The target was an antibiotic biosynthesis monooxygenase from Actinomycetes. Its binding site was a largely helical surface bordered by strand and loop residues, and the binder was a nanobody of 119 residues.

Target sequence: MDSYVLVVADVSCDPKDVDAFGRVMREFAAACREEPGCLSYEIFRSEDVPERFVFLEKYVDSAAFAAHRACDHYRDIGLARLLPLITAHDVRMYDRPREVPPE

Starting nanobody: QVQLVESGGGLVQAGGSLRLSCGASGTTFIFTLMGWYRQASGKQRELVASILSDGLANYADSVKGRFTISRDNAKNTVYLQMNSLKPEDTAVYYCKAQRLTQRGLTLYWGQGTQVTVSS

Computed backbone of the complex, before any changes:
């Protein structure tokens, strides 16, 4: 439960491409969720900036994240179909993130 | 200091062909993605075709079957073969190169080359 890799990807597309990006993004997420090492893959859209999205991803370990980037869907959907629509992409990765305990 | 230089634009009759080239200089790395975008007067810039470093290509529906994108990684160059040209293909064509790393994306644009297709 507590040992995983957290990935926070902050991704933007051109405003005119939001609908197309969303369709491809949902297809990509569905494929990612089928990876043995993917624990969760959630997509959030900014309410204030409709072309900005956050991907919240969890993988069992760093090897699972490396395997994620080696998957056919990463190449065929992520790189081939999403990347051409992306205008900004900032990714933060956290190994074994520590929750601040409740008081 | 990465620079993208387009060439091959010009005036051509409908039904004709043109070949665009875009060479990248000022870098030793191979771009994750290279591509061509176009902007007709009064319109938004749109994706025409893109190609990954391993050759996987993607095309806008409006150009499928008529345009072919290719790249030469050794020369850091991307090409667009445009056949069966139509007046609606008239636009400024821009080369784009993208490098994706774990931390982010770097984008480079060329200055554009005019393609004019007369009827």
């Amino acid at each position: 439960m507590d040992s995983y890799v957290l990935v926070v990807a902050d991704v933007s597309c051109d405003p005119k491409d939001v609908d197309a990006f969303g369709r491809v993004m949902r297809e990509f997420a569905a494929a990612c969720r089928e990876e043995p090492g993917c624990l969760s893959y959630e997509i959030f859209r900014s309410e204030d900036v409709p072309e900005r999205f956050v991907f919240l991803e969890k993988y069992v370990d760093s090897a699972a994240f490396a395997a994620h980037r080696a998957c056919d869907h990463y190449r065929d959907i992520g790189l081939a179909r999403l990347l051409p629509l992306i205008t900004a992409h900032d990714v933060r990765m956290y190994d074994r993130p520590r929750e601040v305990p409740p008081e | 200091q990465v620079q993208l230089v387009e060439s091959g634009g010009g005036l051509v009759q409908a039904g004709g062909s043109l070949r665009l080239s875009c060479g990248a200089s000022g870098t030793t790395f191979i771009f994750t993605l290279m591509g061509w975008y176009r902007q007709a007067s009064g319109k938004q810039r749109e994706l025409v075709a893109s190609i990954l470093s391993d050759g996987l290509a993607n095309y806008a529906d409006s150009v499928k079957g008529r345009f072919t994108i290719s790249r030469d990684n050794a020369k850091n160059t991307v090409y667009l073969q445009m056949n069966s040209l139509k007046p609606e293909d008239t636009a400024v064509y821009y080369c784009k190169a993208q490098r994706l790393t774990q931390r982010g994306l770097t984008l480079y644009w060329g200055q554009g080359t005019q393609v004019t297709v007369s009827s």

All structures and changes in binding described here were predicted, not measured. Numbering runs sequentially along each chain and follows no antibody scheme. Each round altered the best design so far, called the template, and was compared with it.

Round 1 made the change Q98M in the nanobody's CDR3. Gln98 lay against the target's Leu83 and hydrogen-bonded to its backbone. The variant ranked better and became the template. Met98 kept the packing without the hydrogen bond, while the binder's Asn58 gained a bond to the backbone of target Ala80 and its Leu105 left Leu83. A flexible, nonpolar side chain probably suited the leucine surface better than an amide.

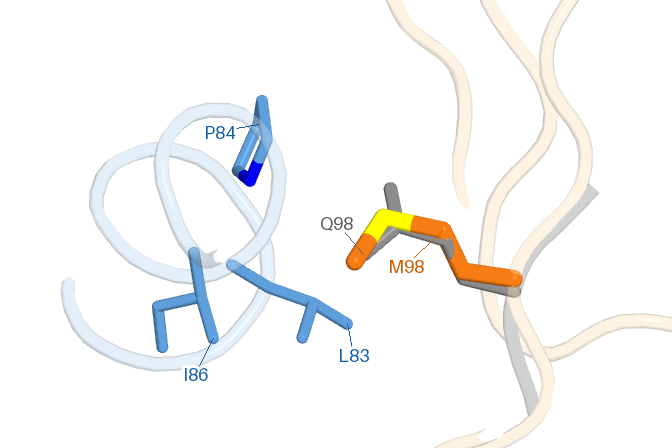
Q98M is shown with the old side chain in gray, the new one in orange, and target Leu83, Pro84 and Ile86 in blue. Each close-up shows one of several predicted models, with close polar atoms joined by dashes; some don't hold up in repeat predictions, and the text doesn't count them.

Round 2 tried L52N in CDR2, where Leu52 rested on the target's helical Leu79 and Ala80. The change was predicted to destabilize the complex greatly and was dropped. The variant could not be placed reliably on the target. One plausible reason is that a polar amide is costly to bury against side chains that offer it no hydrogen bond.

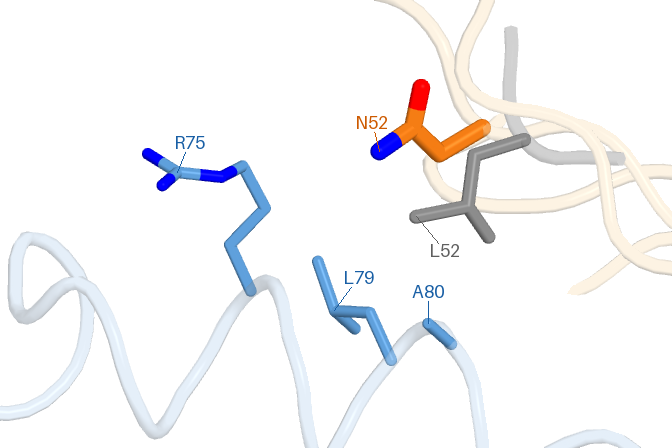
L52N is shown beside target Arg75, Leu79 and Ala80.

Round 3 combined S50R/L100M/L107V. Ser50 in CDR2 touched the target's Pro84, and the two CDR3 leucines touched its His89 and Thr87, respectively. The combination ranked far worse, so the template stood. Arg50 added a hydrogen bond to the backbone of target Ala80, Met100 added contact with target Leu83, and Val107 had no stable partner. CDR3 also gained hydrogen bonds to target His89 and Val91, but the framework let go: Tyr37 lost its bond to Pro84, and Gln44 and Arg45 lost the target's Lys16. Those losses may have outweighed the gains, though no single change could be blamed.

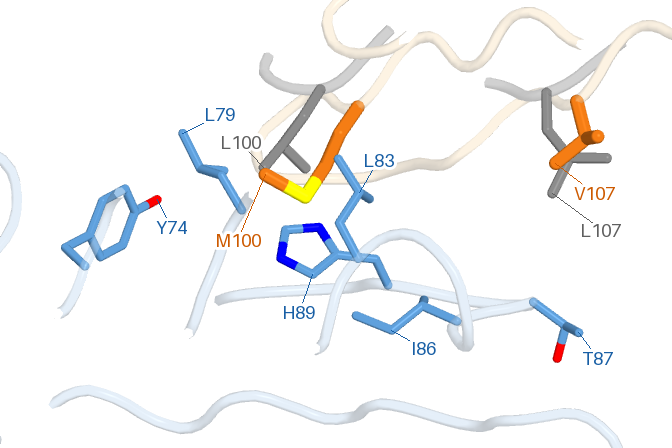
L100M/L107V is shown with target Tyr74, Leu79, Leu83, Ile86, Thr87 and His89.

In round 4, R103L replaced a CDR3 arginine that had no lasting contact with the target. The ranking was essentially unchanged, and the template was retained. Leucine found no partner either, consistent with a position that contributed little in this setting.

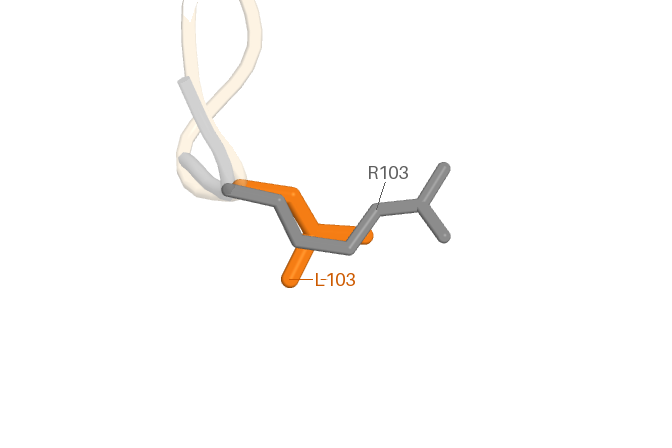
R103L is shown with no target residue near enough to draw.

Round 5 introduced L107Y at the CDR3 leucine lying against target Thr87. The variant ranked about level with the template and was not adopted. Tyrosine only grazed Thr87, which suggested that close packing there mattered little.

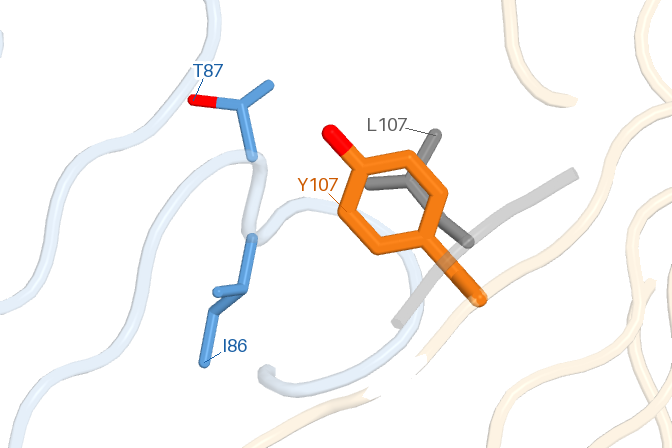
L107Y is shown next to target Ile86 and Thr87.

Round 6 changed all three CDRs with L33I/S50G/Q102T. Leu33 covered the target's Leu83 and Pro84, Ser50 shared Pro84, and Gln102 met the target's Arg69. Together the changes were predicted to destabilize the complex strongly, and none was kept. Ile33 held both contacts, but Gly50 lost Pro84 and Thr102 scarcely reached Arg69. Thinner packing around the proline was a possible cause, although the three effects could not be separated.

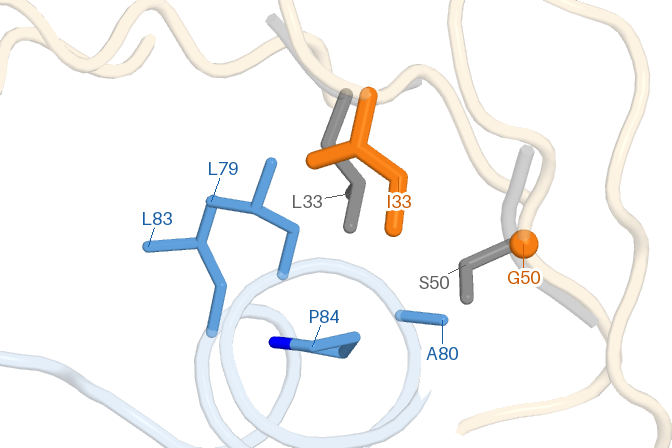
L33I/S50G is shown against target Leu79, Ala80, Leu83 and Pro84.

Round 7 applied Q102E/R103L/L107T within CDR3. Gln102 touched target Arg69, Arg103 had no regular partner, and Leu107 touched target Thr87. This set ranked better, and all three changes joined Met98 in the template. Glu102 only brushed Arg69, and the other two new residues made no stable contact. The binder's Leu105 regained target Leu83, while its Leu100 loosened from target His89. Removing a positive charge and adding a negative one near a target arginine may have helped, but no salt bridge appeared, and R103L alone had been neutral.

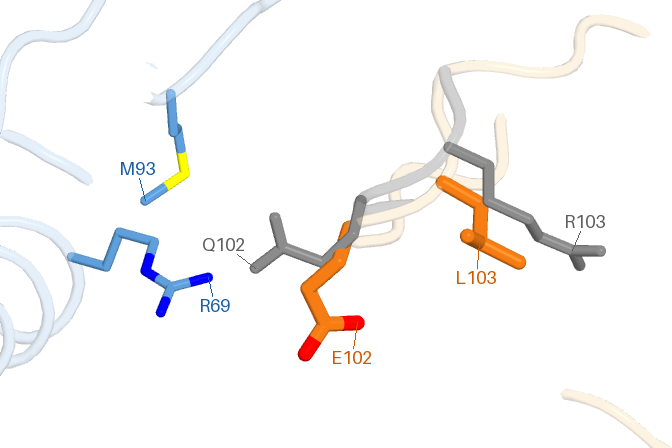
Q102E/R103L is shown near target Arg69 and Met93.

Round 8 tested T106D, at a CDR3 threonine that did not engage the target. Predicted stability stayed about the same, and threonine remained. The aspartate was equally unengaged, so extra negative charge in this loop was apparently not useful at every position.

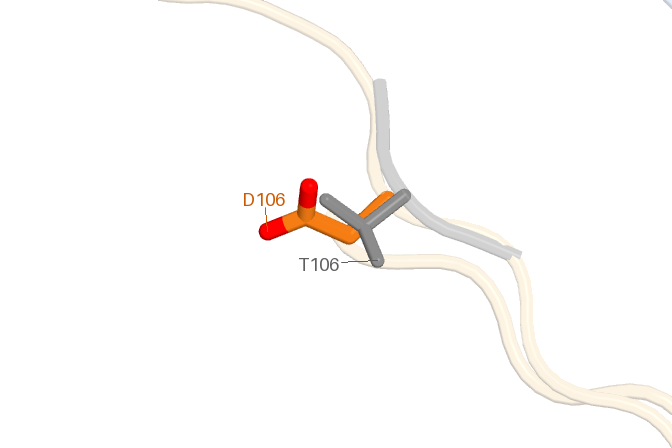
T106D is shown with no target residue in drawing range.

Round 9 made L56F in CDR2, where Leu56 lay across the target's Arg75, Asp76 and Ala80. It ranked far worse and was discarded. Phe56 kept Asp76 and Ala80 but lost Arg75, which the binder's Leu52 now touched, and the hydrogen bond from binder Asn58 to Ala80 disappeared. The larger, rigid ring probably disturbed the fit of CDR2 along the helix.

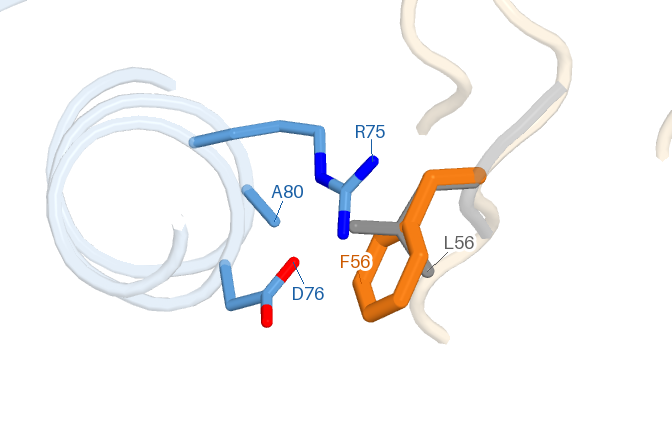
L56F is shown beside target Arg75, Asp76 and Ala80.

In round 10, T32S removed a methyl group from a CDR1 threonine that touched target Leu83. The prediction was a large destabilization, so threonine stayed. Serine made no lasting contact, suggesting that this one methyl group supplied valuable packing against the nonpolar helix face.

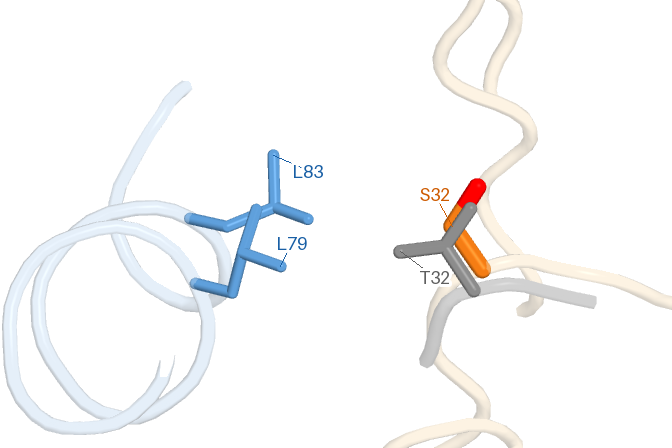
T32S is shown with target Leu79 and Leu83.

Round 11 brought together L33V/S50M/L100M. The binder's Leu33 sat on target Leu83 and Pro84, and its Ser50 on Pro84, while its Leu100 skimmed target Tyr74, Leu79 and His89. The variant ranked far worse and was set aside. Its position on the target was too uncertain for contacts to be read. Shrinking one neighbor of Pro84 while enlarging another may have spoiled the fit, but L100M could also have contributed.

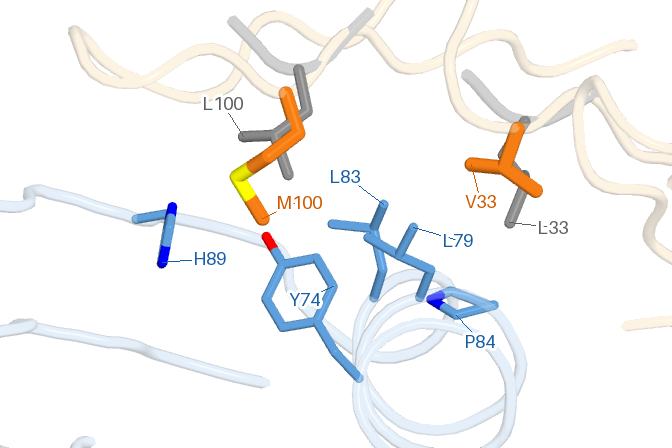
L33V/L100M is shown with target Tyr74, Leu79, Leu83, Pro84 and His89.

Round 12 replaced three binder leucines through L33V/L52Y/L105Y. On the target, the first contacted Leu83 and Pro84, the second Leu79 and Ala80, and the third Leu83 and His89. The complex was predicted to be much less stable, and the leucines were retained. No dependable bound arrangement emerged. Two bulky rings and a shorter valine were perhaps incompatible with a surface that the leucines had fitted closely.

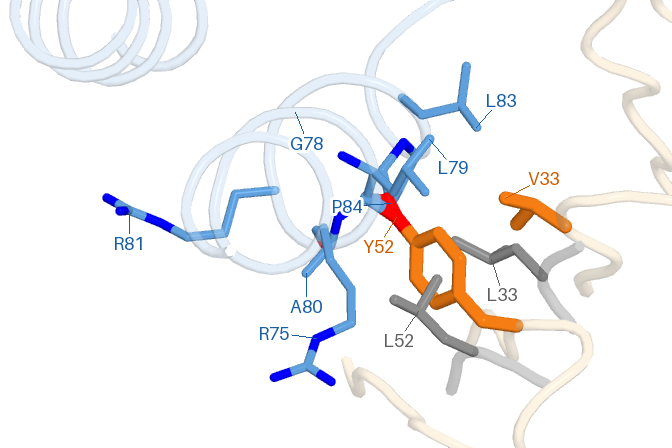
L33V/L52Y is shown among target residues including Leu79, Ala80, Leu83 and Pro84.

Round 13 introduced G104R at a CDR3 glycine with no persistent target contact. The change was predicted to stabilize the complex and entered the template. Arg104 had no stable partner itself, but its neighbors gained some: Glu102 reached target Phe65, and Leu103 reached both Phe65 and target Val91. The binder's Leu56 meanwhile lost target Asp76. Replacing a flexible glycine may have favored a loop shape that presented those neighbors to a hydrophobic patch.

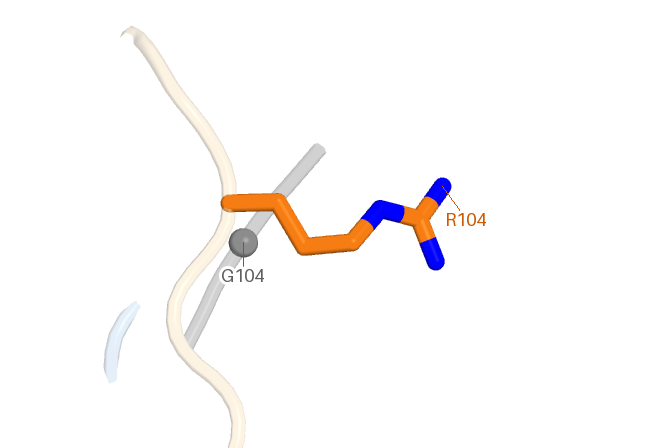
G104R is shown without target residues, as none lies close enough.

Round 14 tried S50Y/D54I/K96Y. In CDR2, Ser50 touched target Pro84 and Asp54 formed a salt bridge with target Arg75, while Lys96 in CDR3 hydrogen-bonded to the Pro84 backbone. The result ranked far worse, leaving the template as it was. No trustworthy model of the complex was obtained. Losing the charged partners, crowding the proline with two rings, or both could have been responsible.

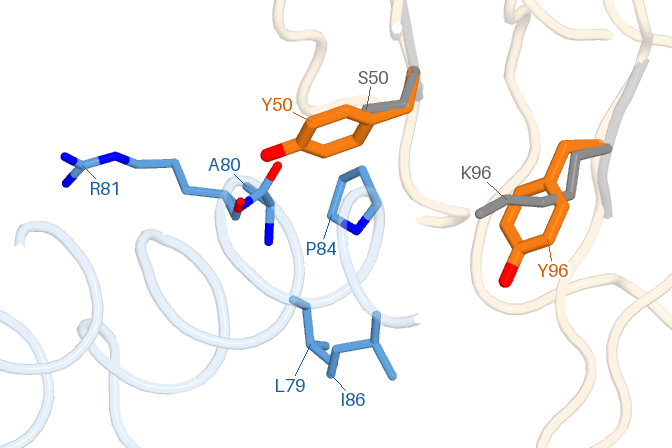
S50Y/K96Y is overlaid on the earlier design's pose, with target Leu79, Ala80, Arg81, Pro84 and Ile86.

Round 15 made L105N at the CDR3 leucine spanning target Leu83 and His89. A strong destabilization was predicted, and the change was rejected. Asn105 touched and hydrogen-bonded to His89 but left Leu83. Elsewhere, binder Glu102 lost target Phe65 and Arg69, binder Lys96 moved its bond from the backbone of target Pro84 to that of Ile86, and framework Leu47 gained target Leu85. The new bond to His89 apparently could not repay the lost hydrophobic packing and the disturbance to the loop.

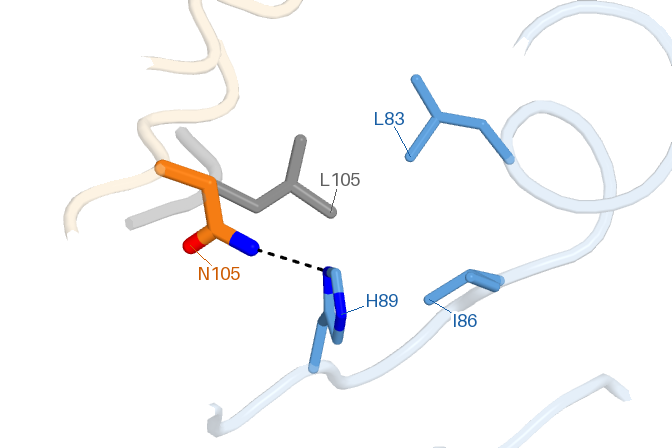
L105N is shown beside target Leu83, Ile86 and His89.

Round 16 returned to CDR2 with L56V, where the leucine now touched target Arg75 and Ala80. Valine ranked worse and was not carried forward. It made only glancing contact with those residues and target Asp76. Taken with the larger penalty for phenylalanine, this suggested that the position needed leucine's reach without an aromatic ring's bulk.

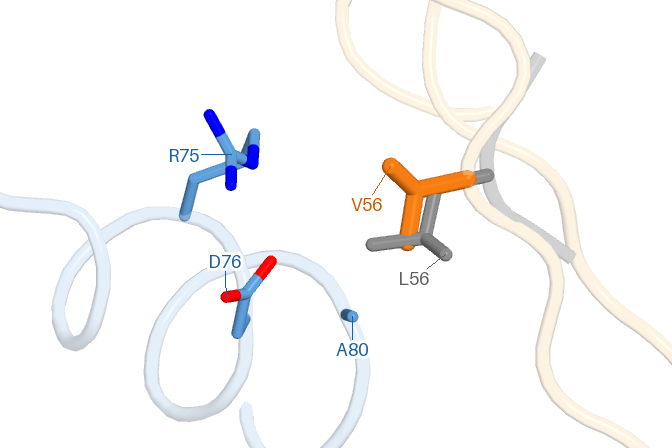
L56V is shown against target Arg75, Asp76 and Ala80.

Round 17 tested L100W in CDR3, where leucine lightly touched the target's Tyr74, Leu79 and His89. It was predicted to destabilize the complex, so leucine stayed. Trp100 hydrogen-bonded to Tyr74 and lay against target Leu83 and His89, but binder Leu103 lost target Phe65. Accommodating the large ring may have cost the rest of the loop more than the new contacts returned.

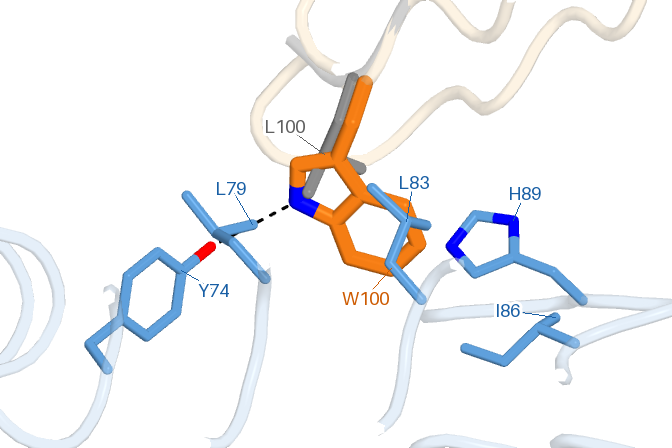
L100W is shown with target Tyr74, Leu79, Leu83, Ile86 and His89.

The best design overall was the template from round 13, carrying Q98M/Q102E/R103L/G104R/L107T. It ranked far better than the starting nanobody, and its interface was predicted with confidence.

Final nanobody: QVQLVESGGGLVQAGGSLRLSCGASGTTFIFTLMGWYRQASGKQRELVASILSDGLANYADSVKGRFTISRDNAKNTVYLQMNSLKPEDTAVYYCKAMRLTELRLTTYWGQGTQVTVSS

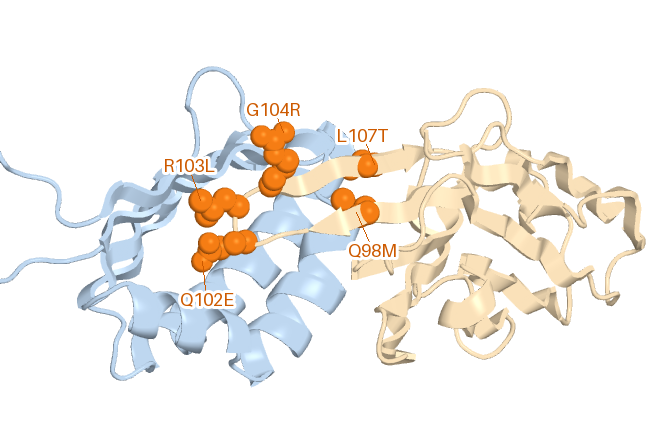
The whole final complex is shown with the target in pale blue, the binder in pale orange, and side chains that differ from the start as orange spheres.

The predictions favored a binder that covered the target's Leu79, Ala80, Leu83 and Pro84 with closely fitting, mostly nonpolar side chains of moderate size. The nanobody supplied these through Thr32, Leu33, Leu47, Leu52, Leu56, Met98 and Leu105, with a small Ser50 beside the proline. Polar contacts surrounded this core: binder Tyr37 and Lys96 bonded to the backbone of target Pro84, binder Asn58 bonded to that of Ala80, binder Asp54 paired with target Arg75, and framework Gln44 and Arg45 held target Lys16. None of those polar residues was tested alone.

In CDR3, the predictions favored Glu102 and Leu103 against the target's Phe65, Arg69, Val91 and Met93, with arginine in place of glycine at binder position 104. Binder positions 106 and 107 tolerated the single changes tried. The changes to avoid were asparagine in place of Leu52 or Leu105, shorter side chains at 32 or 56, and aromatic rings at 56 or 100. Every combination that altered Leu33 or Ser50 also ranked far worse, and new hydrogen bonds did not rescue variants that gave up established packing.